# Shaping a minibinder against a secreted protein

The target is a secreted protein, or possibly one domain of it: MTSAAERPLLFLDVDGPLIPFGTSPDHPQAAATGAPTPADQGNPLLERLDPGIGPRLLALGCDLVWATTWMEKANEVVAPRIGLPNLPVADWPDTAADAGPDPRGLHWKTRRLVEWAAGRPFIWVDDEISSMDRLWVAAQHPGPSLLHRVEPARGLTDADLSAITDWLDLVTPR

Its site combines a largely hydrophobic helical face with neighbouring loops. We start from this 72-residue minibinder: SIKMLKKRFEKIKKSLSRAKYLDEIPEAFMELVYLFSEFEEMGGEENPEFGEEIVELFRNIEEKAEEIEAQQ

Folding the sequences together gives this model.
């Protein structure tokens, strides 16, 4: 539907959207590193994954891309538990999430995701998105975008998926 | 010079105070981003008070955008 005949991208975070944390348990420490430890393979957080969410994400008709501090471990551990194939991984330095606050109010992922999208329509699903991220994307990204914040305590819900579908219906001409 | 940056800063503040539509905000935001980059290049730590004003205006931009969204 777009020029170049490419589907919209969907950048998908893990912690929050796929592994909800509404209880104090998933500790800033796990989020801060993004790299799993050996104990993470028996990790009770993985029990929070919805095994049915992957097919629903695939049904959106987007090219899914991991945008997560889990990086390639998302493919090894998360994807098989929720019915996703291996996805491309947005890459960043291991310490990217540890950077101090940006004076402009930008999330540490924001600039890299705009570069990765390279003008393609995209959706970004994450629990840490602000109005400043939306302003940056509006100014720097030439195509349509949806920065969709999910509530970390609930993760992706039916309402979230419906909102994403509605947006896709608006920006993909028939 | 710092004086020229301060003049640009005041113009950005004025532009934001006049904005009525959400699509007017991204340009002012990016003008402030460019101003901040120039401030840092000329040794911004020598003027910490102006640096703090710039950071505060970034926070005010978010508030302004939220105000406009609430009216629409």
């Amino acid at each position: 539907m777009t020029s170049a005949a490419e589907r919209p991208l969907l950048f998908l975070d893990v912690d929050g959207p796929l592994i909800p944390f509404g209880t104090s348990p998933d500790h800033p420490q796990a989020a801060a590193t993004g790299a799993p430890t050996p104990a993470d393979q028996g990790n009770p957080l993985l029990e929070r994954l919805d095994p049915g969410i992957g097919p629903r994400l695939l049904a959106l008709g987007c090219d899914l891309v991991w945008a997560t501090t889990w990086m390639e471990k998302a493919n090894e551990v998360v994807a098989p538990r929720i019915g996703l194939p291996n996805l491309p991984v947005a890459d960043w330095p291991d310490t990217a999430a540890d950077a101090g606050p940006d004076p402009r109010g930008l999330h540490w992922k924001t600039r890299r995701l705009v570069e990765w999208a390279a003008g393609r329509p995209f959706i970004w699903v994450d629990d840490e998105i602000s109005s400043m991220d939306r302003l940056w994307v509006a100014a720097q990204h030439p195509g349509p975008s949806l920065l969709h914040r999910v509530e970390p305590a609930r993760g992706l819900t039916d309402a979230d998926l419906s909102a994403i579908t509605d947006w896709l219906d608006l920006v993909t001409p028939r | 010079s710092i004086k020229m940056l301060k003049k640009r800063f005041e113009k950005i503040k004025k532009s934001l105070s006049r904005a009525k539509y959400l699509d007017e905000i991204p340009e002012a935001f990016m003008e402030l981003v460019y101003l901040f980059s120039e401030f840092e290049e000329m040794g911004g730590e020598e003027n910490p008070e102006f640096g703090e004003e710039i950071v505060e205006l970034f926070r005010n931009i978010e508030e302004k955008a939220e105000e406009i969204e609430a009216q629409q």

The target's helical face includes S131, M132, R134, L135, W136, A138, A139 and Q140, and a loop supplies P103 and R104. Every residue numbered above 100 is the target's; the others are the binder's. All structures and binding effects here are computed predictions, not measurements. Each candidate is compared with the incumbent, the best design so far.

## F58Y and E62Q

Q: On binder helix 3, F58 touches P103, R104 and M132, and E62 touches M132. Would F58Y with E62Q bind more weakly or more strongly?

A: Far more weakly, the prediction says, and no reliable pose emerges. A buried tyrosine hydroxyl may be costly, but the changes cannot be separated.

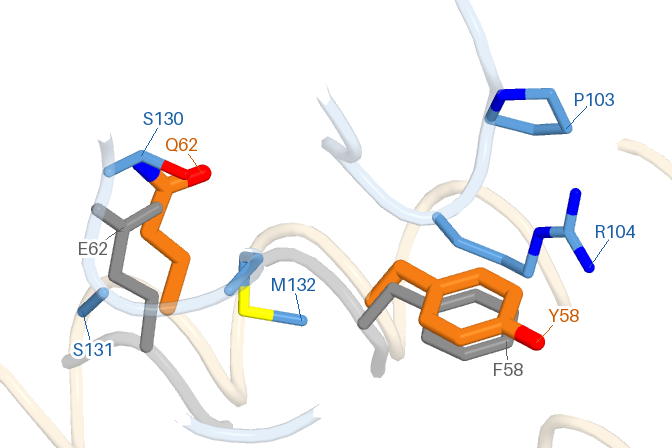
F58Y and E62Q near P103, R104 and M132, with old side chains gray, new ones orange and target residues blue. The close-ups each come from a single predicted structure, whose polar contacts are dashed; the discussion ignores those that don't recur across predictions.

## V33E and V55I

Q: V33 on helix 2 meets R104, and V55 on helix 3 meets P103. How does V33E with V55I compare with the incumbent?

A: Its predicted affinity falls far short, with no dependable pose. Burying glutamate may cost more than pairing with R104 could repay.

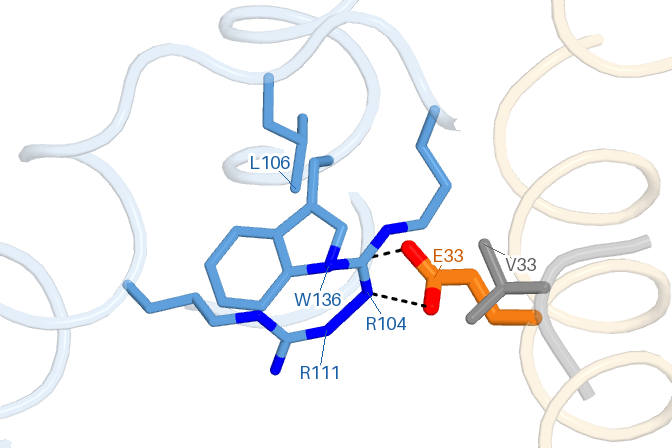
V33E near target R104, L106, R111 and W136.

## F29M and F58I

Q: F29 on helix 2 lies against M132, L135 and W136, while F58 spans the loop and M132. Do F29M and F58I affect binding at all?

A: Yes, they greatly weaken predicted binding, leaving the binder's placement uncertain. The flat rings probably fill this surface better than flexible or branched chains.

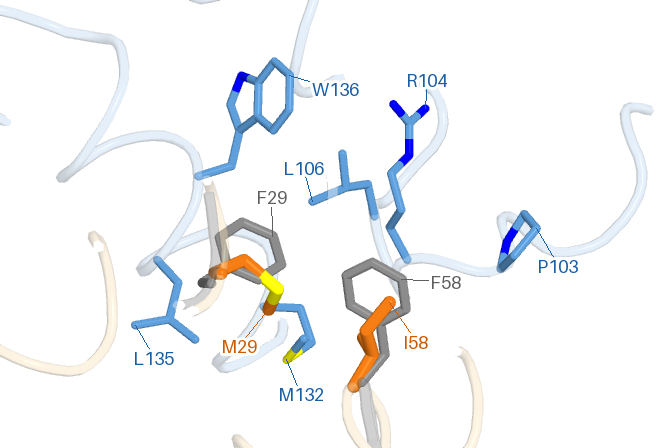
F29M and F58I laid onto the earlier pose, near target P103, R104, M132 and W136.

## Y34E and I68L

Q: Y34 on helix 2 grazes Q140, and I68 on helix 3 has no lasting target contact. Would Y34E with I68L bind more weakly or more strongly?

A: Far more strongly, by prediction, and both changes are carried forward. Neither new residue steadily touches the target, yet P26 gains A138 and F36 gains R104. The helices may settle differently, but the contacts do not establish why.

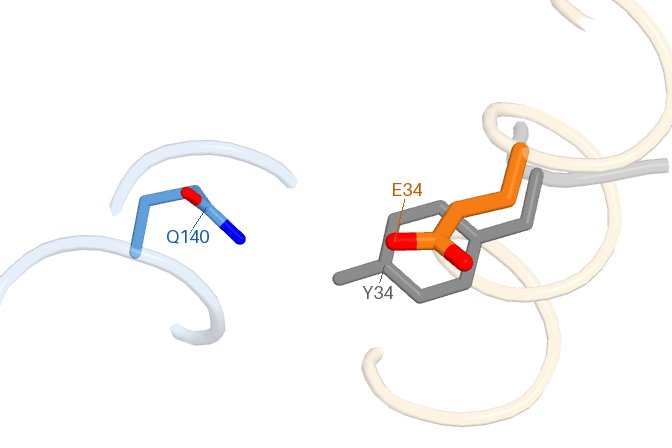
Y34E near target Q140.

## P26R and N60E

Q: P26 on helix 2 rests against L135 and A138, while N60 on helix 3 lacks a steady target partner. How does P26R with N60E compare?

A: It outperforms the incumbent in predicted affinity, and both changes stay. R26 keeps those contacts and adds A139, while E60 remains off the interface. Arginine's long hydrocarbon stem may cover more surface, though E60 could contribute indirectly.

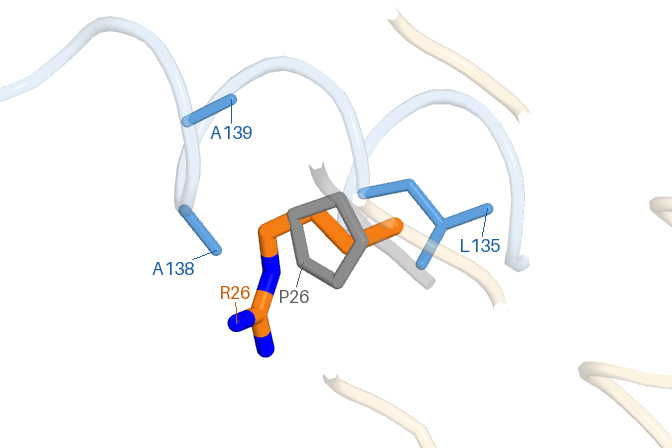
P26R beside target L135, A138 and A139.

## L22M and I25L

Q: On helix 2, L22 brushes L135 and I25 sits against it. Do L22M and I25L do anything to binding?

A: Not really; the prediction is neutral, and the incumbent stays. Both new residues contact L135, suggesting that this edge accepts different hydrophobic shapes.

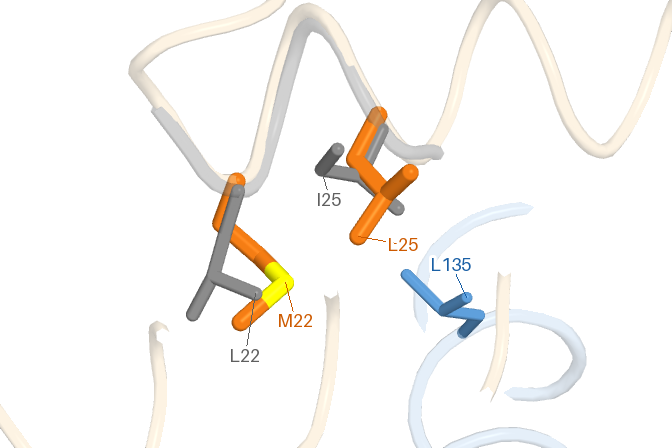
L22M and I25L beside target L135.

## F29G and F58W

Q: F29 covers M132, L135 and W136, and F58 covers P103, R104 and M132. Would F29G with F58W loosen or tighten binding?

A: Loosen it greatly, in the model. The binder sits differently, with G29 disengaged and W58 against M132 and L135. A larger ring apparently cannot make up for one removed elsewhere, and glycine may also destabilize the helix.

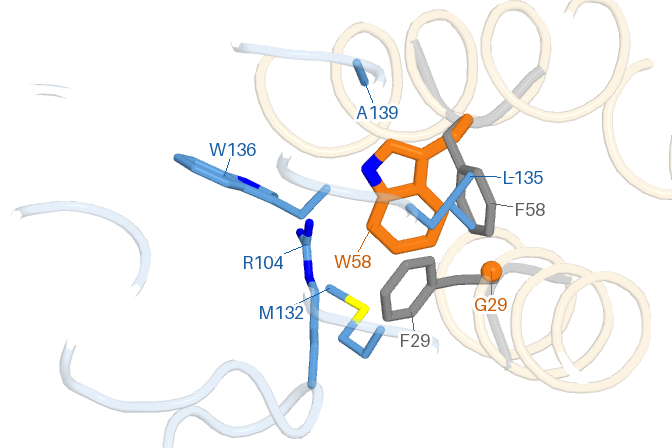
F29G and F58W near target M132, L135 and W136, with the old binder laid onto the new pose.

## F29E and F58E

Q: The same phenylalanines share M132. How does a candidate with F29E and F58E compare?

A: It falls far below the incumbent in predicted affinity. In an altered pose, E29 has no stable contact and E58 meets S131 and L135. Burying charges against the hydrophobic patch is probably too costly.

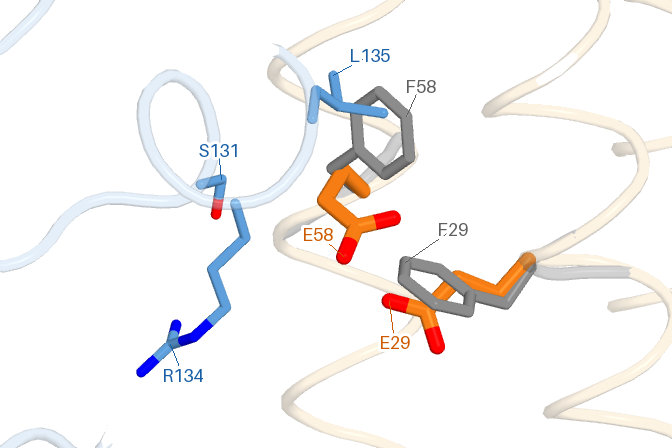
F29E and F58E near target S131, R134 and L135, with the old binder laid onto the new pose.

## M30E and A65M

Q: M30 on helix 2 contacts W136 and A139, while A65 on helix 3 skims S131 and L135. Do M30E and A65M matter?

A: Yes, they weaken predicted binding. M65 now lies against S131 and L135, but E30 keeps only A139, I25 loses L135, and R26 loses A138 and A139. Lost hydrophobic cover or added bulk may lift helix 2.

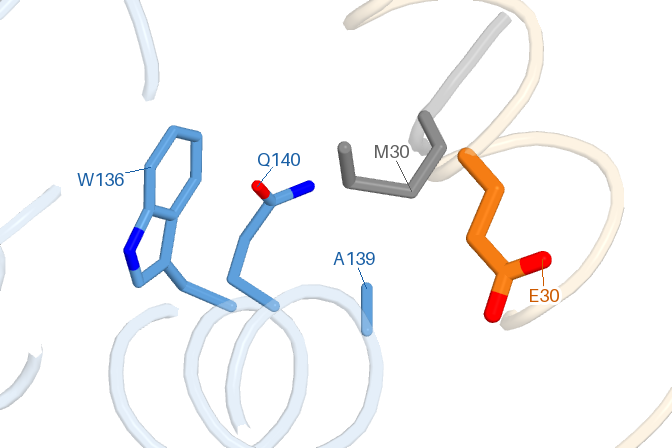
M30E near target W136, A139 and Q140.

## F58V and E62L

Q: F58 reaches the target loop and, like E62, touches M132. Would F58V with E62L bind more weakly or more strongly?

A: Much more weakly, the model suggests. The binder repositions, putting V58 against L135 and A139, and L62 against W136 and Q140. Hydrophobicity alone seems insufficient without the ring's reach.

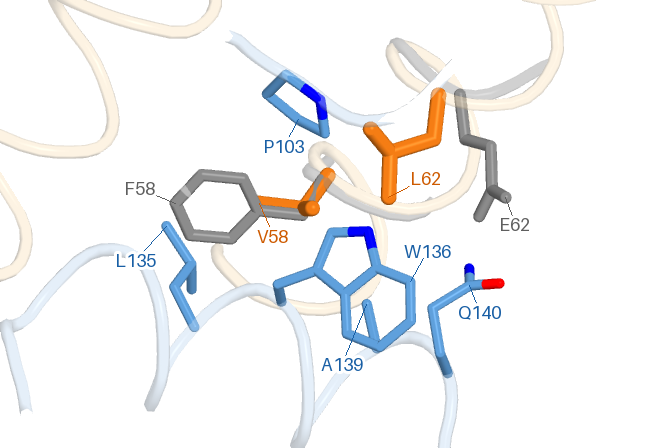
F58V and E62L near target L135, W136, A139 and Q140, with the old binder laid onto the new pose.

## F58D and A65Q

Q: F58 nestles among P103, R104 and M132, while A65 only grazes S131 and L135. How does F58D with A65Q compare?

A: Its computed affinity is far lower. In a different pose, D58 touches L135, hydrogen-bonds to S131 and forms a salt bridge with R134, while Q65 has no steady partner. These polar bonds apparently cannot repay the lost aromatic packing.

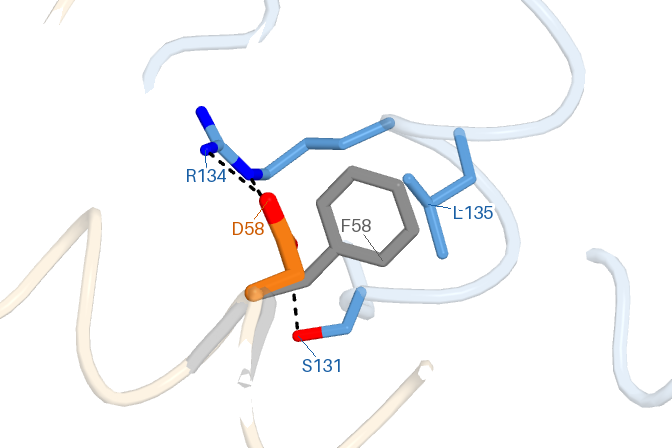
F58D near target S131, R134 and L135, with the old binder laid onto the new pose.

## F29M and E66G

Q: F29 engages M132, L135 and W136, and E66 on helix 3 just reaches S131. Do F29M and E66G alter binding?

A: Yes, predicted binding drops sharply. Both positions keep their partners and A65 gains L135, but I25 loses L135 and F58 loses M132. Methionine may support its neighbours poorly, or glycine may loosen helix 3.

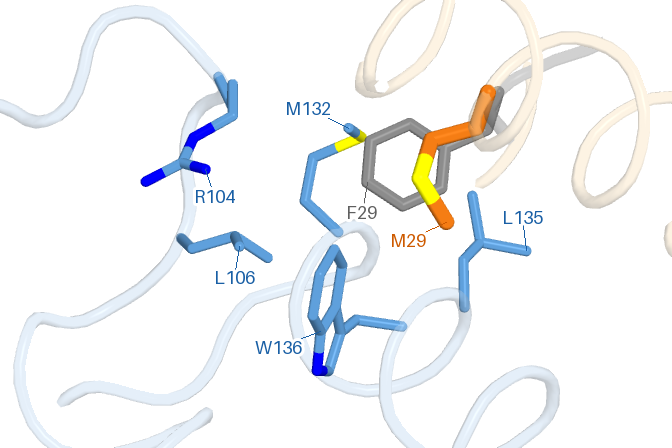
F29M beside target M132, L135 and W136.

## I61W and E66S

Q: I61 on helix 3 leans on M132, and E66 brushes S131. Would I61W with E66S weaken or strengthen binding?

A: Weaken it greatly, by prediction. The pose changes, leaving W61 without steady contact and S66 hydrogen-bonded to R104. Tryptophan may be too bulky for the space beside M132.

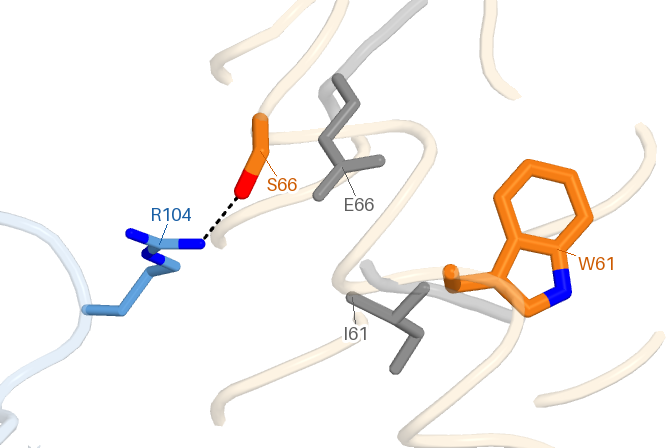
I61W and E66S with target R104, the old binder laid onto the new pose.

## V55L and E69K

Q: V55 touches P103, while E69, further along helix 3, hydrogen-bonds to S131 and forms a salt bridge with R134. How does V55L with E69K compare?

A: It trails far behind in predicted affinity. L55 loses P103, and K69 instead touches P142 and hydrogen-bonds to the backbone of A138 and H141. R26 also loses L135, F36 loses R104, and F58 loses P103. Repulsion between K69 and R134 is plausible, though leucine may also fit poorly.

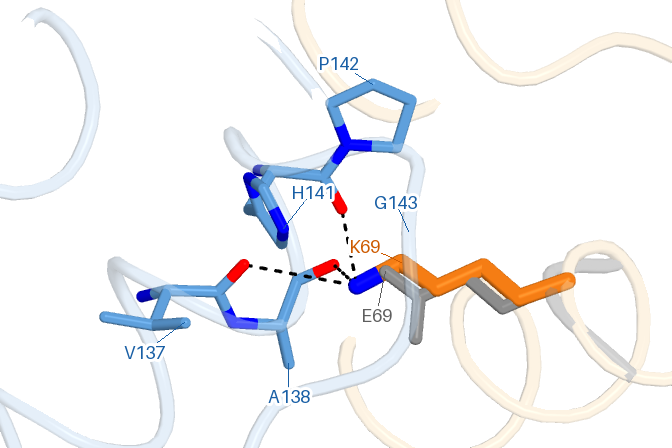
E69K near target A138, H141 and P142.

## R18Q and E66Q

Q: R18 on helix 1 has no regular target contact, and E66 skims S131. Do R18Q and E66Q make any difference?

A: Hardly; predicted binding is about equal, so neither is kept. Q18 remains off the interface and Q66 still skims S131, suggesting that these charges matter little.

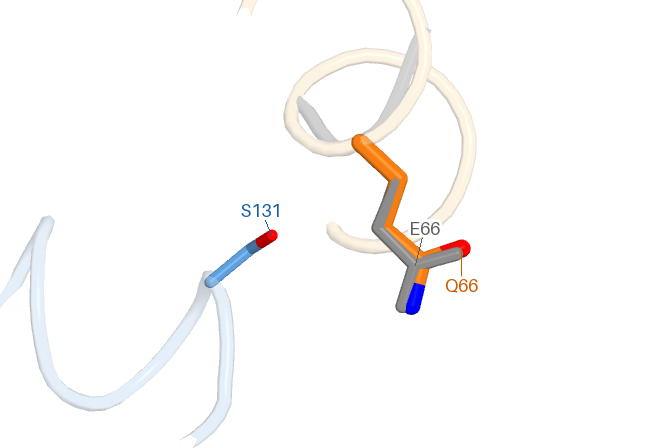
E66Q near target S131.

## V55I and E66R

Q: V55 rests on P103, and E66 lightly touches S131. Would V55I with E66R bind more weakly or more strongly?

A: Probably neither; the predictions are roughly equal, and the incumbent stays. Both residues keep their contacts. This tolerance points to V33E as the likelier problem in the earlier pairing with V55I, although the surrounding design differs.

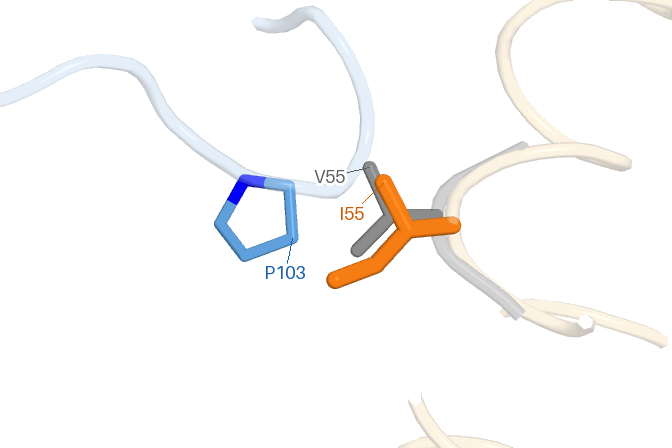
V55I beside target P103.

## What this target wants

The best design carries Y34E, I68L, P26R and N60E, and is predicted to bind far better than the start: SIKMLKKRFEKIKKSLSRAKYLDEIREAFMELVELFSEFEEMGGEENPEFGEEIVELFREIEEKAEELEAQQ

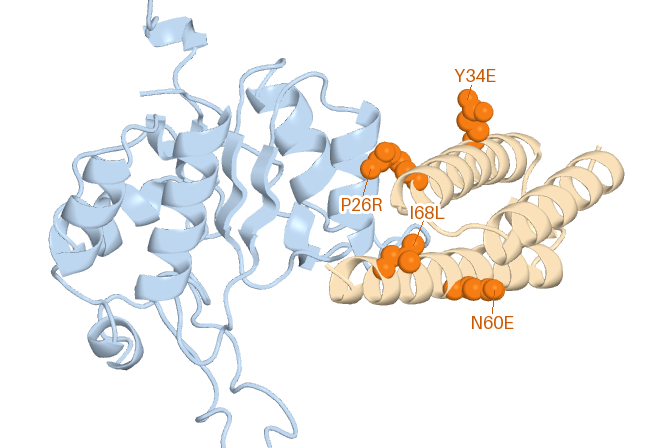
The final complex, with the target pale blue, the binder pale orange and the changed side chains as orange spheres.

The predictions favor a hydrophobic core with phenylalanine at binder positions 29 and 58, covering target M132, L135, W136 and the P103–R104 loop. Every candidate replacing either ring fares far worse, though always with two changes at once. Around them, the favored design keeps nonpolar I25, M30, V33, F36, V55 and I61, with room for conservative swaps such as I25L and V55I.

At the rim, the predictions favor R26 reaching across L135, A138 and A139, and an acidic E69 paired with S131 and R134. E34 and L68 help as a pair without steady contact, so positions outside the interface deserve attention too.

The predictions argue against acidic residues on the hydrophobic face, shrinking the aromatic anchors, extra bulk at 61 and charge reversal at 69. New contacts offer little when they come at the expense of the core's fit.